Redesigning a Minibinder for the Endoribonuclease YbeY, One Design at a Time

The target is the endoribonuclease YbeY from Pseudomonadota, and the binder is a 71-residue minibinder.

Target sequence: MITIDVVTKSKKWQGKEKLVERLTKKLIPLVKIKAQEFSISLVSDAQMKKINFQFRGKNKPTNVLSFPAFDPLFLGDIVIAYETLEREAEEQKKKFNDHLIHLILHSILHLLGHDHEDEKMAQKMEKLEIKILRQLGIENPYNEKA

Starting binder, the first baseline: QPGRYTLYFSQKNPDRPGNLPVHVKDGDRSATDFIQAEPIDADRVRVTAPFEGRELVWDIDLAARTARQVQ

Predicted starting complex, target first:
């Protein structure tokens, strides 16, 4: 059984910690994770901007950041920004929860060593995301809308 | 109490000018912080991580991938 440590760093996530836990637990049986634990830090855009600048040199928020750990029992840390998540869901006409679970899945795959530095890897990762989300009844997040 | 807490830290940080994401755990309670680490020498850094109103101090050997609590 894997432990999911959800850490709230911003009031903007008030009342949503259990939602994050529940959505993440739905992903666990669909993704092969050998570690015993990982964390999700729930932050604001302001907090994310600071983290993104410190670790990536980019002075702007982003939707998620993933930090793999040095320990085989701890997968790593995921950081999710509330305002960016909410804005993206609105702009892409997605349900908040559908976009949230996609970002969590995307981050977990990064912690597991997937990446999208070249086009073949990106397509493989996207296909895996689509396959897993479909099992949860979630529409392909990479669909171009007519 | 030294030795009670577990510290996890990042495997990779491509823009790590002294910064280190850390996760502190005491049983079921945890915290994740994004800390500017203080250099000790070429391979080691010191991190002061807040946890439940306390400041925990760790020496991290980045080459050996080990951490030792010192406060």

Every structure and every binding outcome described here is computed; none has been measured in a laboratory.

1. What happens when two binder loop residues change together, Lys12 to Glu and Gly18 to Asn? Result: the pair is predicted to weaken binding, so the starting binder remains the baseline. In the baseline, Lys12 only grazes the target's Pro68 and Phe70, and Gly18 has no steady contact with the target. The new design has no reliable modelled pose, so its contacts can't explain the drop. The first mutation does reverse a charge, but this design can't separate its effect from that of Asn18.

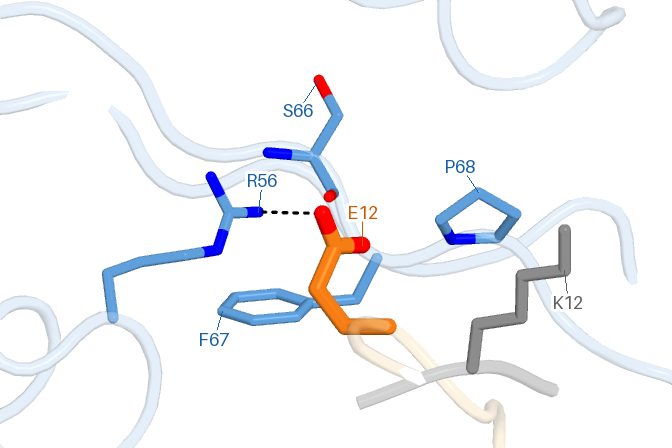
Close-up of Lys12 to Glu, with the old side chain in gray, the new one in orange and the target's Arg56, Ser66, Phe67 and Pro68 in blue. Only one of the repeated predictions is pictured each time, with dashes for its possible hydrogen bonds; the description keeps to bonds found in a majority of the models.

2. Does Lys12 to Glu fare differently when it is paired with Glu55 to Arg, on binder strand 6? Result: this design also comes out behind in the prediction, and the baseline stays. Glu55 has no steady contact with the target in the baseline, so no interface contact is known to be lost there. Again the model gives no dependable pose, and the contacts leave the result unexplained. The two mutations can't be told apart here.

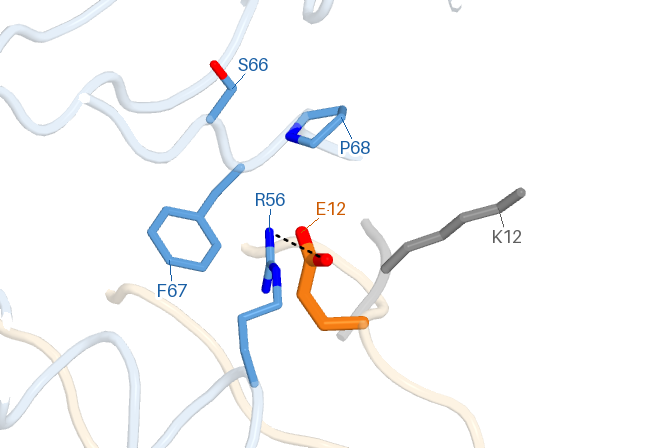
Close-up of Lys12 to Glu, with the target's Arg56, Ser66, Phe67 and Pro68.

3. What does Lys12 to Glu do in the binder loop when it is the only mutation? Result: it is disfavored by the calculation, and the baseline is unchanged. With nothing else altered, the loss belongs to this mutation: Glu12 is enough to weaken the modelled interaction. Lys12 makes only slight contact with the target's Pro68 and Phe70, so there is little to lose on paper. A likely reason is that a negative charge suits this mostly nonpolar patch poorly, though without a confident pose that remains a guess.

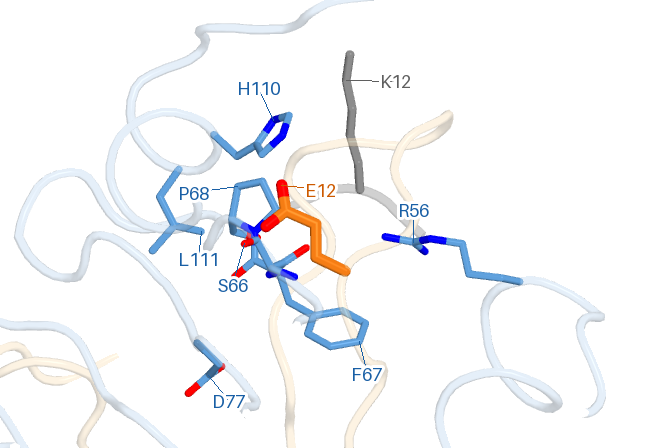
Close-up of Lys12 to Glu, the variant laid onto the earlier design's pose, with the target's Arg56, Ser66, Phe67, Pro68, Asp77, His110 and Leu111.

4. On binder strand 2, what follows from trimming Pro21 to Ala? Result: the modelled interaction gets much stronger, and this design becomes the new baseline. Pro21 packs against the target's Phe55 and Phe67; Ala21 keeps Phe67, gives up Phe55 and reaches Asp77. Elsewhere, the binder's Tyr8 now packs on the target's Glu37, and Ser10 hydrogen-bonds to Asp77 and to the backbone of Phe67. Since proline lacks the backbone N-H that strands use for pairing, alanine probably fits the strand better.

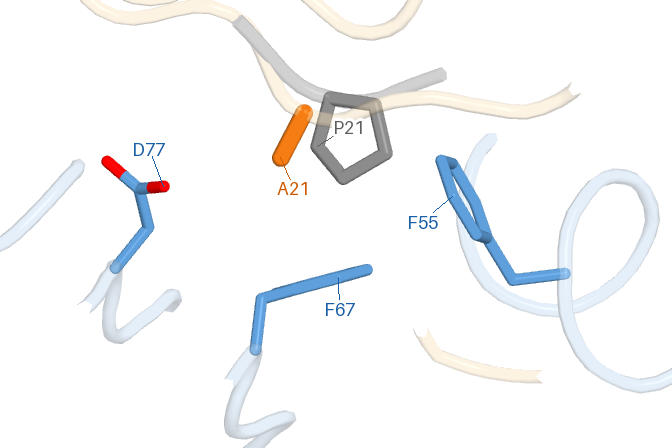
Close-up of Pro21 to Ala, with the target's Phe55, Phe67 and Asp77.

5. Can Tyr8 to Arg, on binder strand 1, be combined with Asn19 to Pro, on strand 2? Result: the pair is predicted to be tolerated, with binding about the same, and the baseline stays. Tyr8 hydrogen-bonds to the target's Glu37 and packs on Glu37 and Phe74. Arg8 keeps Phe74 and forms a salt bridge with Glu37, a sensible match of opposite charges. Pro19 still packs on the target's Gln54 and Phe55 but loses the hydrogen bond to Gln54. The near-zero net change could hide opposing effects.

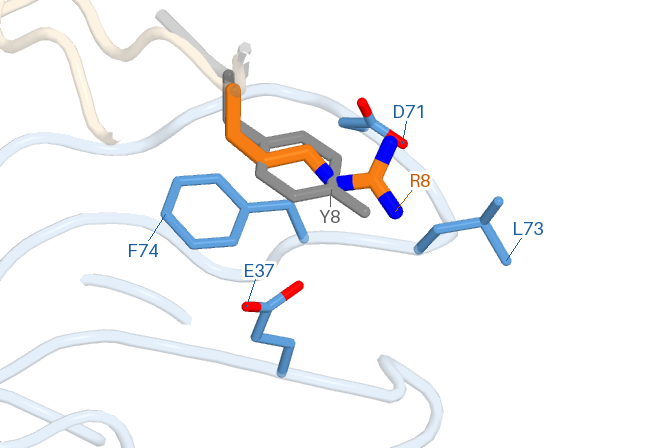
Close-up of Tyr8 to Arg, with the target's Glu37, Asp71, Leu73 and Phe74.

6. How does binder strand 3 respond to Thr32 to Ser together with Phe34 to Glu? Result: the design is predicted to bind far more weakly, and the baseline holds. In that baseline, Phe34 packs among the target's Ile51, Phe55, Phe67 and Val79, while the backbone of Thr32 hydrogen-bonds to Lys9. No trustworthy pose exists for the variant. Putting a charged Glu where an aromatic ring sits among nonpolar side chains is the likelier problem, but the two mutations are not tested separately.

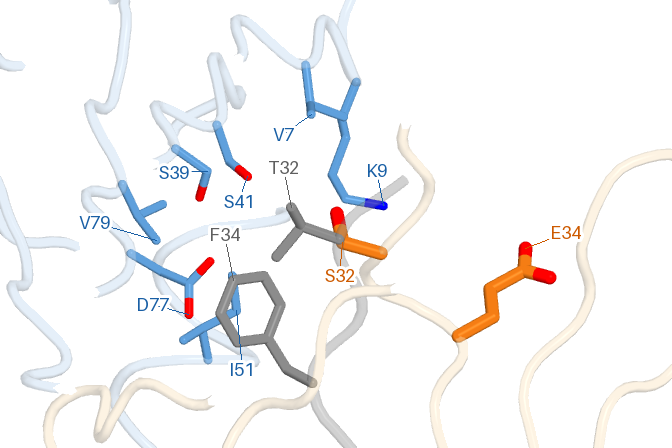
Close-up of Phe34 to Glu and Thr32 to Ser, the variant laid onto the earlier design's pose, with the target's Val7, Lys9, Ser39, Ser41, Ile51, Asp77 and Val79.

7. Back in the binder loops, what do Lys12 to Pro and Gly18 to Asn do together? Result: the design comes out ahead in the prediction and is carried forward as the baseline. Lys12 packs on the target's Phe55, Arg56 and Phe67 and hydrogen-bonds to the backbone of Ser66; Pro12 keeps only the two phenylalanines. Binder Asn13 gains a hydrogen bond to the backbone of Phe55, while Ser10 loses its bonds to Asp77 and the backbone of Phe67. A compact, nonpolar proline plausibly suits the phenylalanines. Residue 18 touches nothing steadily before or after, but its share is not isolated.

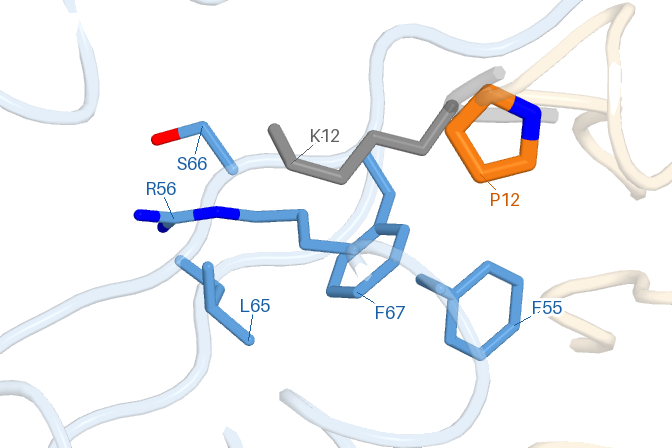
Close-up of Lys12 to Pro, with the target's Phe55, Arg56, Leu65, Ser66 and Phe67.

8. What becomes of the binder's edge when Phe9 to Leu, on strand 1, joins Ser10 to Asn, in the adjoining loop? Result: the combination is predicted to be strongly damaging, so the baseline stays. Phe9 packs on the target's Phe70 and pairs with it backbone to backbone; Leu9 merely brushes Ala69 and Phe70. Asn10 actually adds hydrogen bonds, to Asp77 and the backbone of Phe67, while keeping its packing on Phe67. The lost pairing and aromatic contact at residue 9 may outweigh those gains, though neither mutation is tested alone.

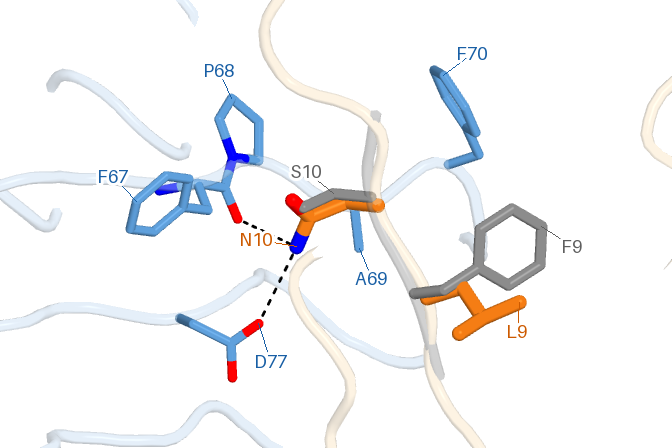
Close-up of Ser10 to Asn and Phe9 to Leu, with the target's Phe67, Pro68, Ala69, Phe70 and Asp77.

9. What if two glutamines turn acidic, Gln11 to Glu in the loop and Gln36 to Glu on binder strand 3? Result: the pair is favored by the calculation and becomes the new baseline. Gln11 packs only on the target's Phe70, whereas Glu11 also packs on Pro68 and pairs with it backbone to backbone. Residue 36 just grazes Gln54 either way. Binder Pro12 shifts from Phe55 and Phe67 to Phe70, and Asn13 loses its hydrogen bond to the backbone of Phe55. The regained backbone pairing may help, but the contacts don't show why the acidic side chain would bring it.

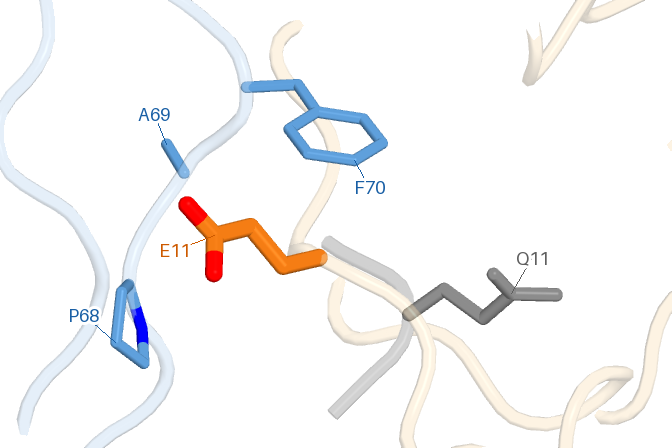
Close-up of Gln11 to Glu, with the target's Pro68, Ala69 and Phe70.

10. Is there room on binder strand 3 for a larger ring, with Phe34 to Trp as the sole mutation? Result: predicted binding is essentially unchanged, and the baseline is kept. Trp34 retains Phe34's packing on the target's Ile51, Phe55, Phe67 and Val79 and adds Lys9 and Ser41. In exchange, the backbone hydrogen bond from residue 34 to Gln54 disappears. Both side chains are large and aromatic, which probably explains why the swap is tolerated.

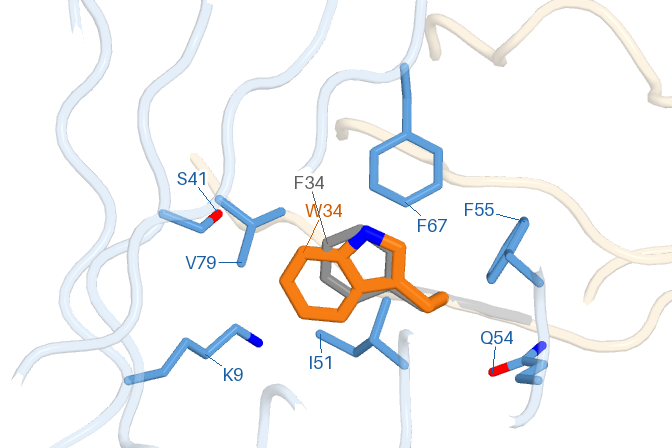
Close-up of Phe34 to Trp, with the target's Lys9, Ser41, Ile51, Gln54, Phe55, Phe67 and Val79.

11. How does binder strand 2 take two longer side chains, Asn19 to Gln and Ala21 to Leu? Result: the modelled interaction gets much weaker, and the baseline stands. Asn19 hydrogen-bonds to the target's Gln54 and to its backbone, and packs on Gln54 and Phe55; Gln19 keeps only the packing on Gln54. Leu21 holds on to Phe67 and adds Asp77. Nearby, Phe34 loses its backbone hydrogen bond to Gln54. The extra bulk may disturb this strand, but the pair doesn't reveal which residue matters more.

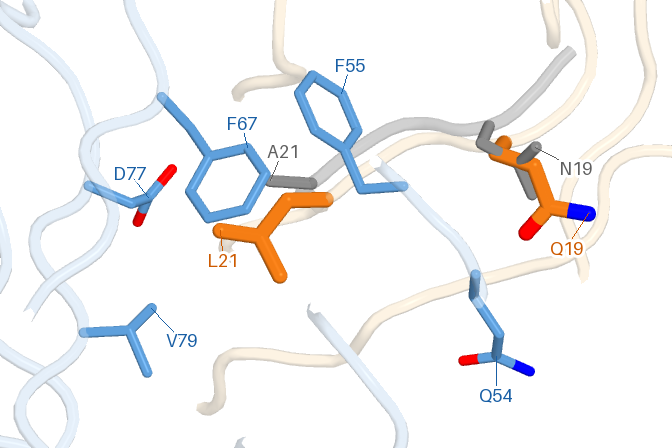
Close-up of Asn19 to Gln and Ala21 to Leu, with the target's Gln54, Phe55, Phe67, Asp77 and Val79.

12. What do two threonines do, Pro12 to Thr in the loop and Ile35 to Thr on binder strand 3? Result: binding is predicted to fall sharply, leaving the baseline in place. Pro12 packs on the target's Phe70, while Thr12 moves to Phe67. Ile35 scarcely meets Gln54, and Thr35 gains a backbone hydrogen bond to it. Ser10 and Asn13 also pick up hydrogen bonds, to the backbones of Phe67 and Phe55. Against this, binder Asp33 loses its salt bridge with Lys9, a loss of paired charges that may contribute. The separate effects remain unknown.

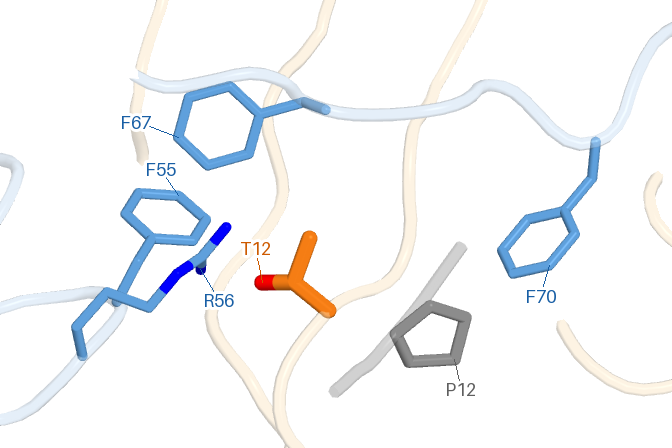
Close-up of Pro12 to Thr, with the target's Phe55, Arg56, Phe67 and Phe70.

13. Does the order of the basic residues on binder strand 2 matter, if His23 to Lys and Lys25 to His effectively swap them? Result: the swap is strongly disfavored by the calculation, and the baseline remains. His23 hydrogen-bonds to the target's Asp5 and packs on Asp5, Ser39 and Phe74; Lys25 forms salt bridges with Asp5 and Glu37. After the swap, Lys23 takes over both salt bridges and hydrogen-bonds to Ser39, but His25 hardly meets Glu37. The acidic residues are still answered by a positive charge, so the contacts alone don't account for so large a drop.

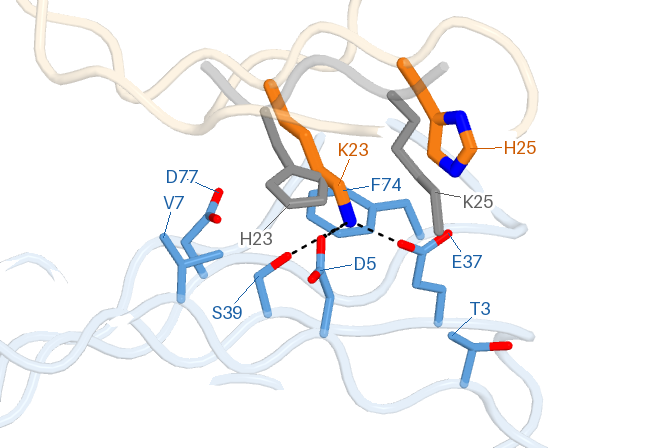
Close-up of His23 to Lys and Lys25 to His, with the target's Thr3, Asp5, Val7, Glu37, Ser39, Phe74 and Asp77.

14. With Glu11 in the baseline, what do Tyr8 to Arg, on strand 1, and Glu11 to Gln, in the loop, do together? Result: this design falls far behind in the prediction, and the baseline is retained. Tyr8 packs on the target's Asp71 and Phe74, but Arg8 keeps only Phe74. Gln11 has no steady contact, losing the backbone pairing with Pro68, and neighboring Phe9 loses both its pairing and its packing with Phe70. That lost edge is a plausible cause. Arg8 is tolerated in an earlier pair, so it need not be harmful in every setting.

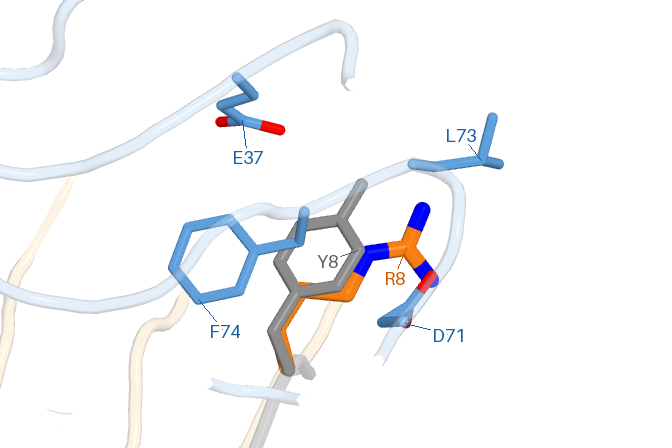
Close-up of Tyr8 to Arg, with the target's Glu37, Asp71, Leu73 and Phe74.

15. Could more nonpolar surface help, through Tyr8 to Trp on strand 1 and Ser10 to Ile in the loop? Result: the pair is predicted to be severely damaging, and the baseline does not move. Trp8 keeps the target's Asp71 and Phe74 and adds Leu73, while Ile10 packs on Phe67, Pro68 and Ala69, which Ser10 only skims. Yet Phe9 loses its pairing and packing with Phe70, and Glu11 loses its backbone pairing with Pro68. The added bulk may push this edge out of place, whichever mutation is responsible.

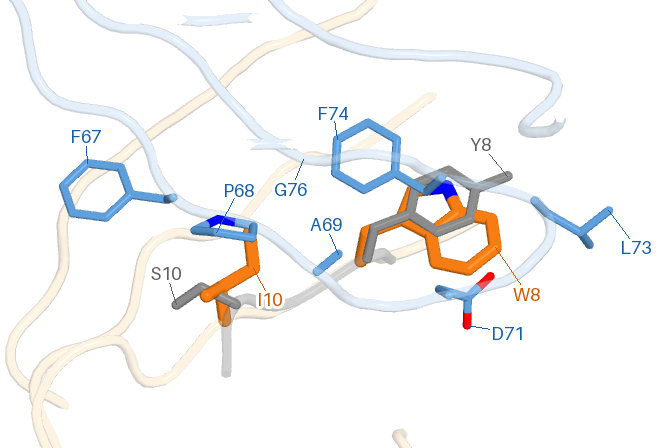
Close-up of Ser10 to Ile and Tyr8 to Trp, with the target's Phe67, Pro68, Ala69, Asp71, Leu73, Phe74 and Gly76.

16. On binder strand 7, what does Arg65 to His change? Result: almost nothing, according to the prediction, so the baseline is kept. Arg65 packs on the target's Phe70, and His65 does the same. The shared contact probably explains the tolerance, and a full positive charge seems unnecessary here.

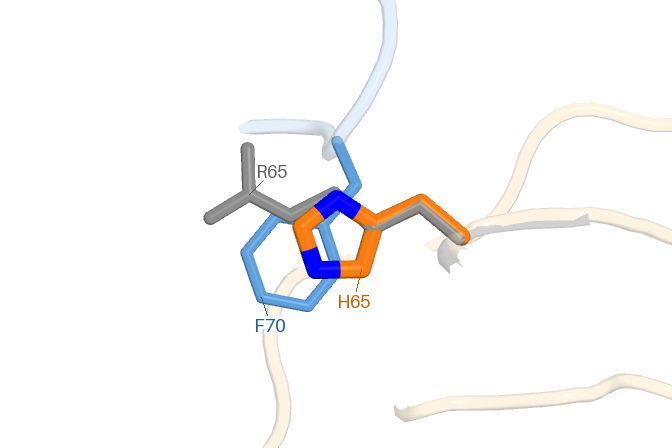
Close-up of Arg65 to His, with the target's Phe70.

17. Can the binder do without the ring at residue 8, when Tyr8 to Ile on strand 1 is joined by Leu62 to Arg in a loop? Result: the design is predicted to bind less well, and the baseline survives. Ile8 still packs on the target's Asp71 and Phe74, and residue 62 only skims Phe70 before and after. The visible losses are elsewhere: Lys25 gives up its salt bridge with Asp5, and His23 its packing on Ser39. Losing that charge pair may matter, but how either mutation causes it is unclear.

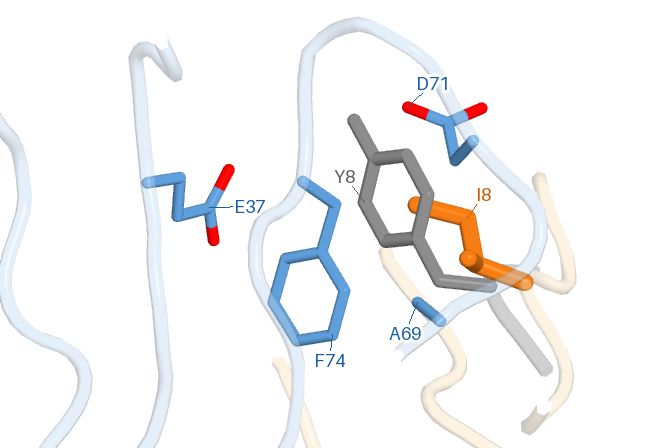
Close-up of Tyr8 to Ile, with the target's Glu37, Ala69, Asp71 and Phe74.

18. What if an aromatic residue is added in one place and removed in another, with Arg16 to Trp in the loop and Phe34 to Ile on strand 3? Result: the modelled interaction gets far weaker, and the baseline stays. Trp16 extends Arg16's packing on the target's Phe55 to Arg56 and Gly57. Ile34 keeps Ile51, Phe55 and Phe67 but loses Val79 and the backbone hydrogen bond to Gln54. The smaller, non-aromatic side chain probably fills the site less well, though Trp16 may share the blame.

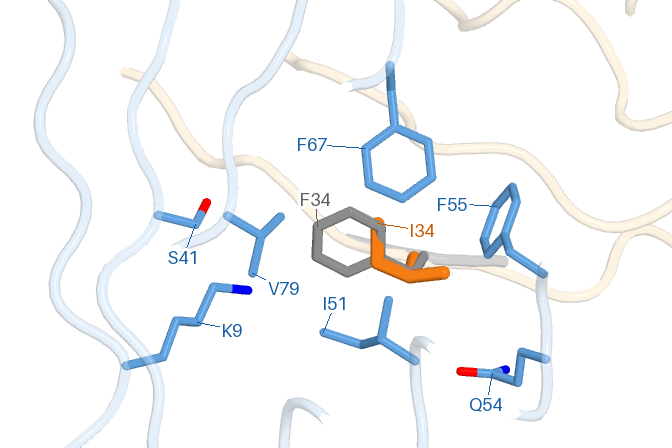
Close-up of Phe34 to Ile, with the target's Lys9, Ser41, Ile51, Gln54, Phe55, Phe67 and Val79.

19. How do Glu11 to Met, in the loop, and Asn19 to Gln, on strand 2, work as a pair? Result: they are predicted to weaken binding, and the baseline is not replaced. Met11 still packs on the target's Phe70 but loses Pro68, including the backbone pairing. Gln19 keeps its hydrogen bond to Gln54 and its packing on Gln54 and Phe55, but not the bond to Gln54's backbone. Tyr8 gains a hydrogen bond to Glu37, evidently too little to compensate. The losses at residues 11 and 19 can't be ranked.

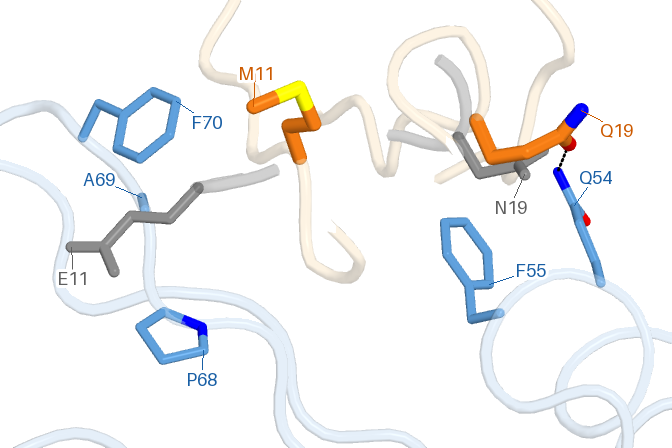
Close-up of Asn19 to Gln and Glu11 to Met, with the target's Gln54, Phe55, Pro68, Ala69 and Phe70.

The best design overall is the baseline set in the ninth trial. It carries Pro21 to Ala, Lys12 to Pro, Gly18 to Asn, Gln11 to Glu and Gln36 to Glu, and is predicted to bind far better than the starting binder.

Final binder: QPGRYTLYFSEPNPDRPNNLAVHVKDGDRSATDFIEAEPIDADRVRVTAPFEGRELVWDIDLAARTARQVQ

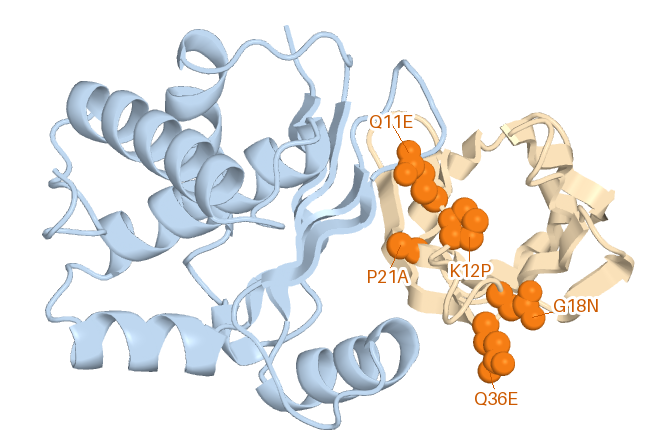
The whole final complex, with the target in pale blue, the binder in pale orange and the side chains that differ from the start shown as orange spheres.

What does this target want from a binder? The predictions favor a large aromatic residue at binder position 34, set among the target's Ile51, Phe55, Phe67 and Val79. Phe and Trp do about equally well there, while designs with Glu or Ile fall far behind, each alongside a second mutation.

Along the binder's edge, they favor keeping Phe9 and residue 11 in backbone pairing with the target's Phe70 and Pro68. Designs that lose either pairing from the final baseline do worse, even when they gain nonpolar contacts. Glu11 is the best choice seen, though it is never tested alone.

At position 12, a compact, nonpolar proline is favored in its pair, and a negative charge is best avoided. At position 21, small alanine clearly beats proline, and leucine is doubtful. Asn19 is worth keeping for its bonds to Gln54, since both designs with Gln there lose ground, though always with a partner mutation.

Facing the acidic Asp5 and Glu37, the favored arrangement is His23 with Lys25, not the reverse. Asp33 offers a matching charge to Lys9. Position 8 is less settled: Tyr is the safe choice, and Arg's outcome depends on its companions. Position 65 is forgiving, needing only a side chain that can pack on Phe70.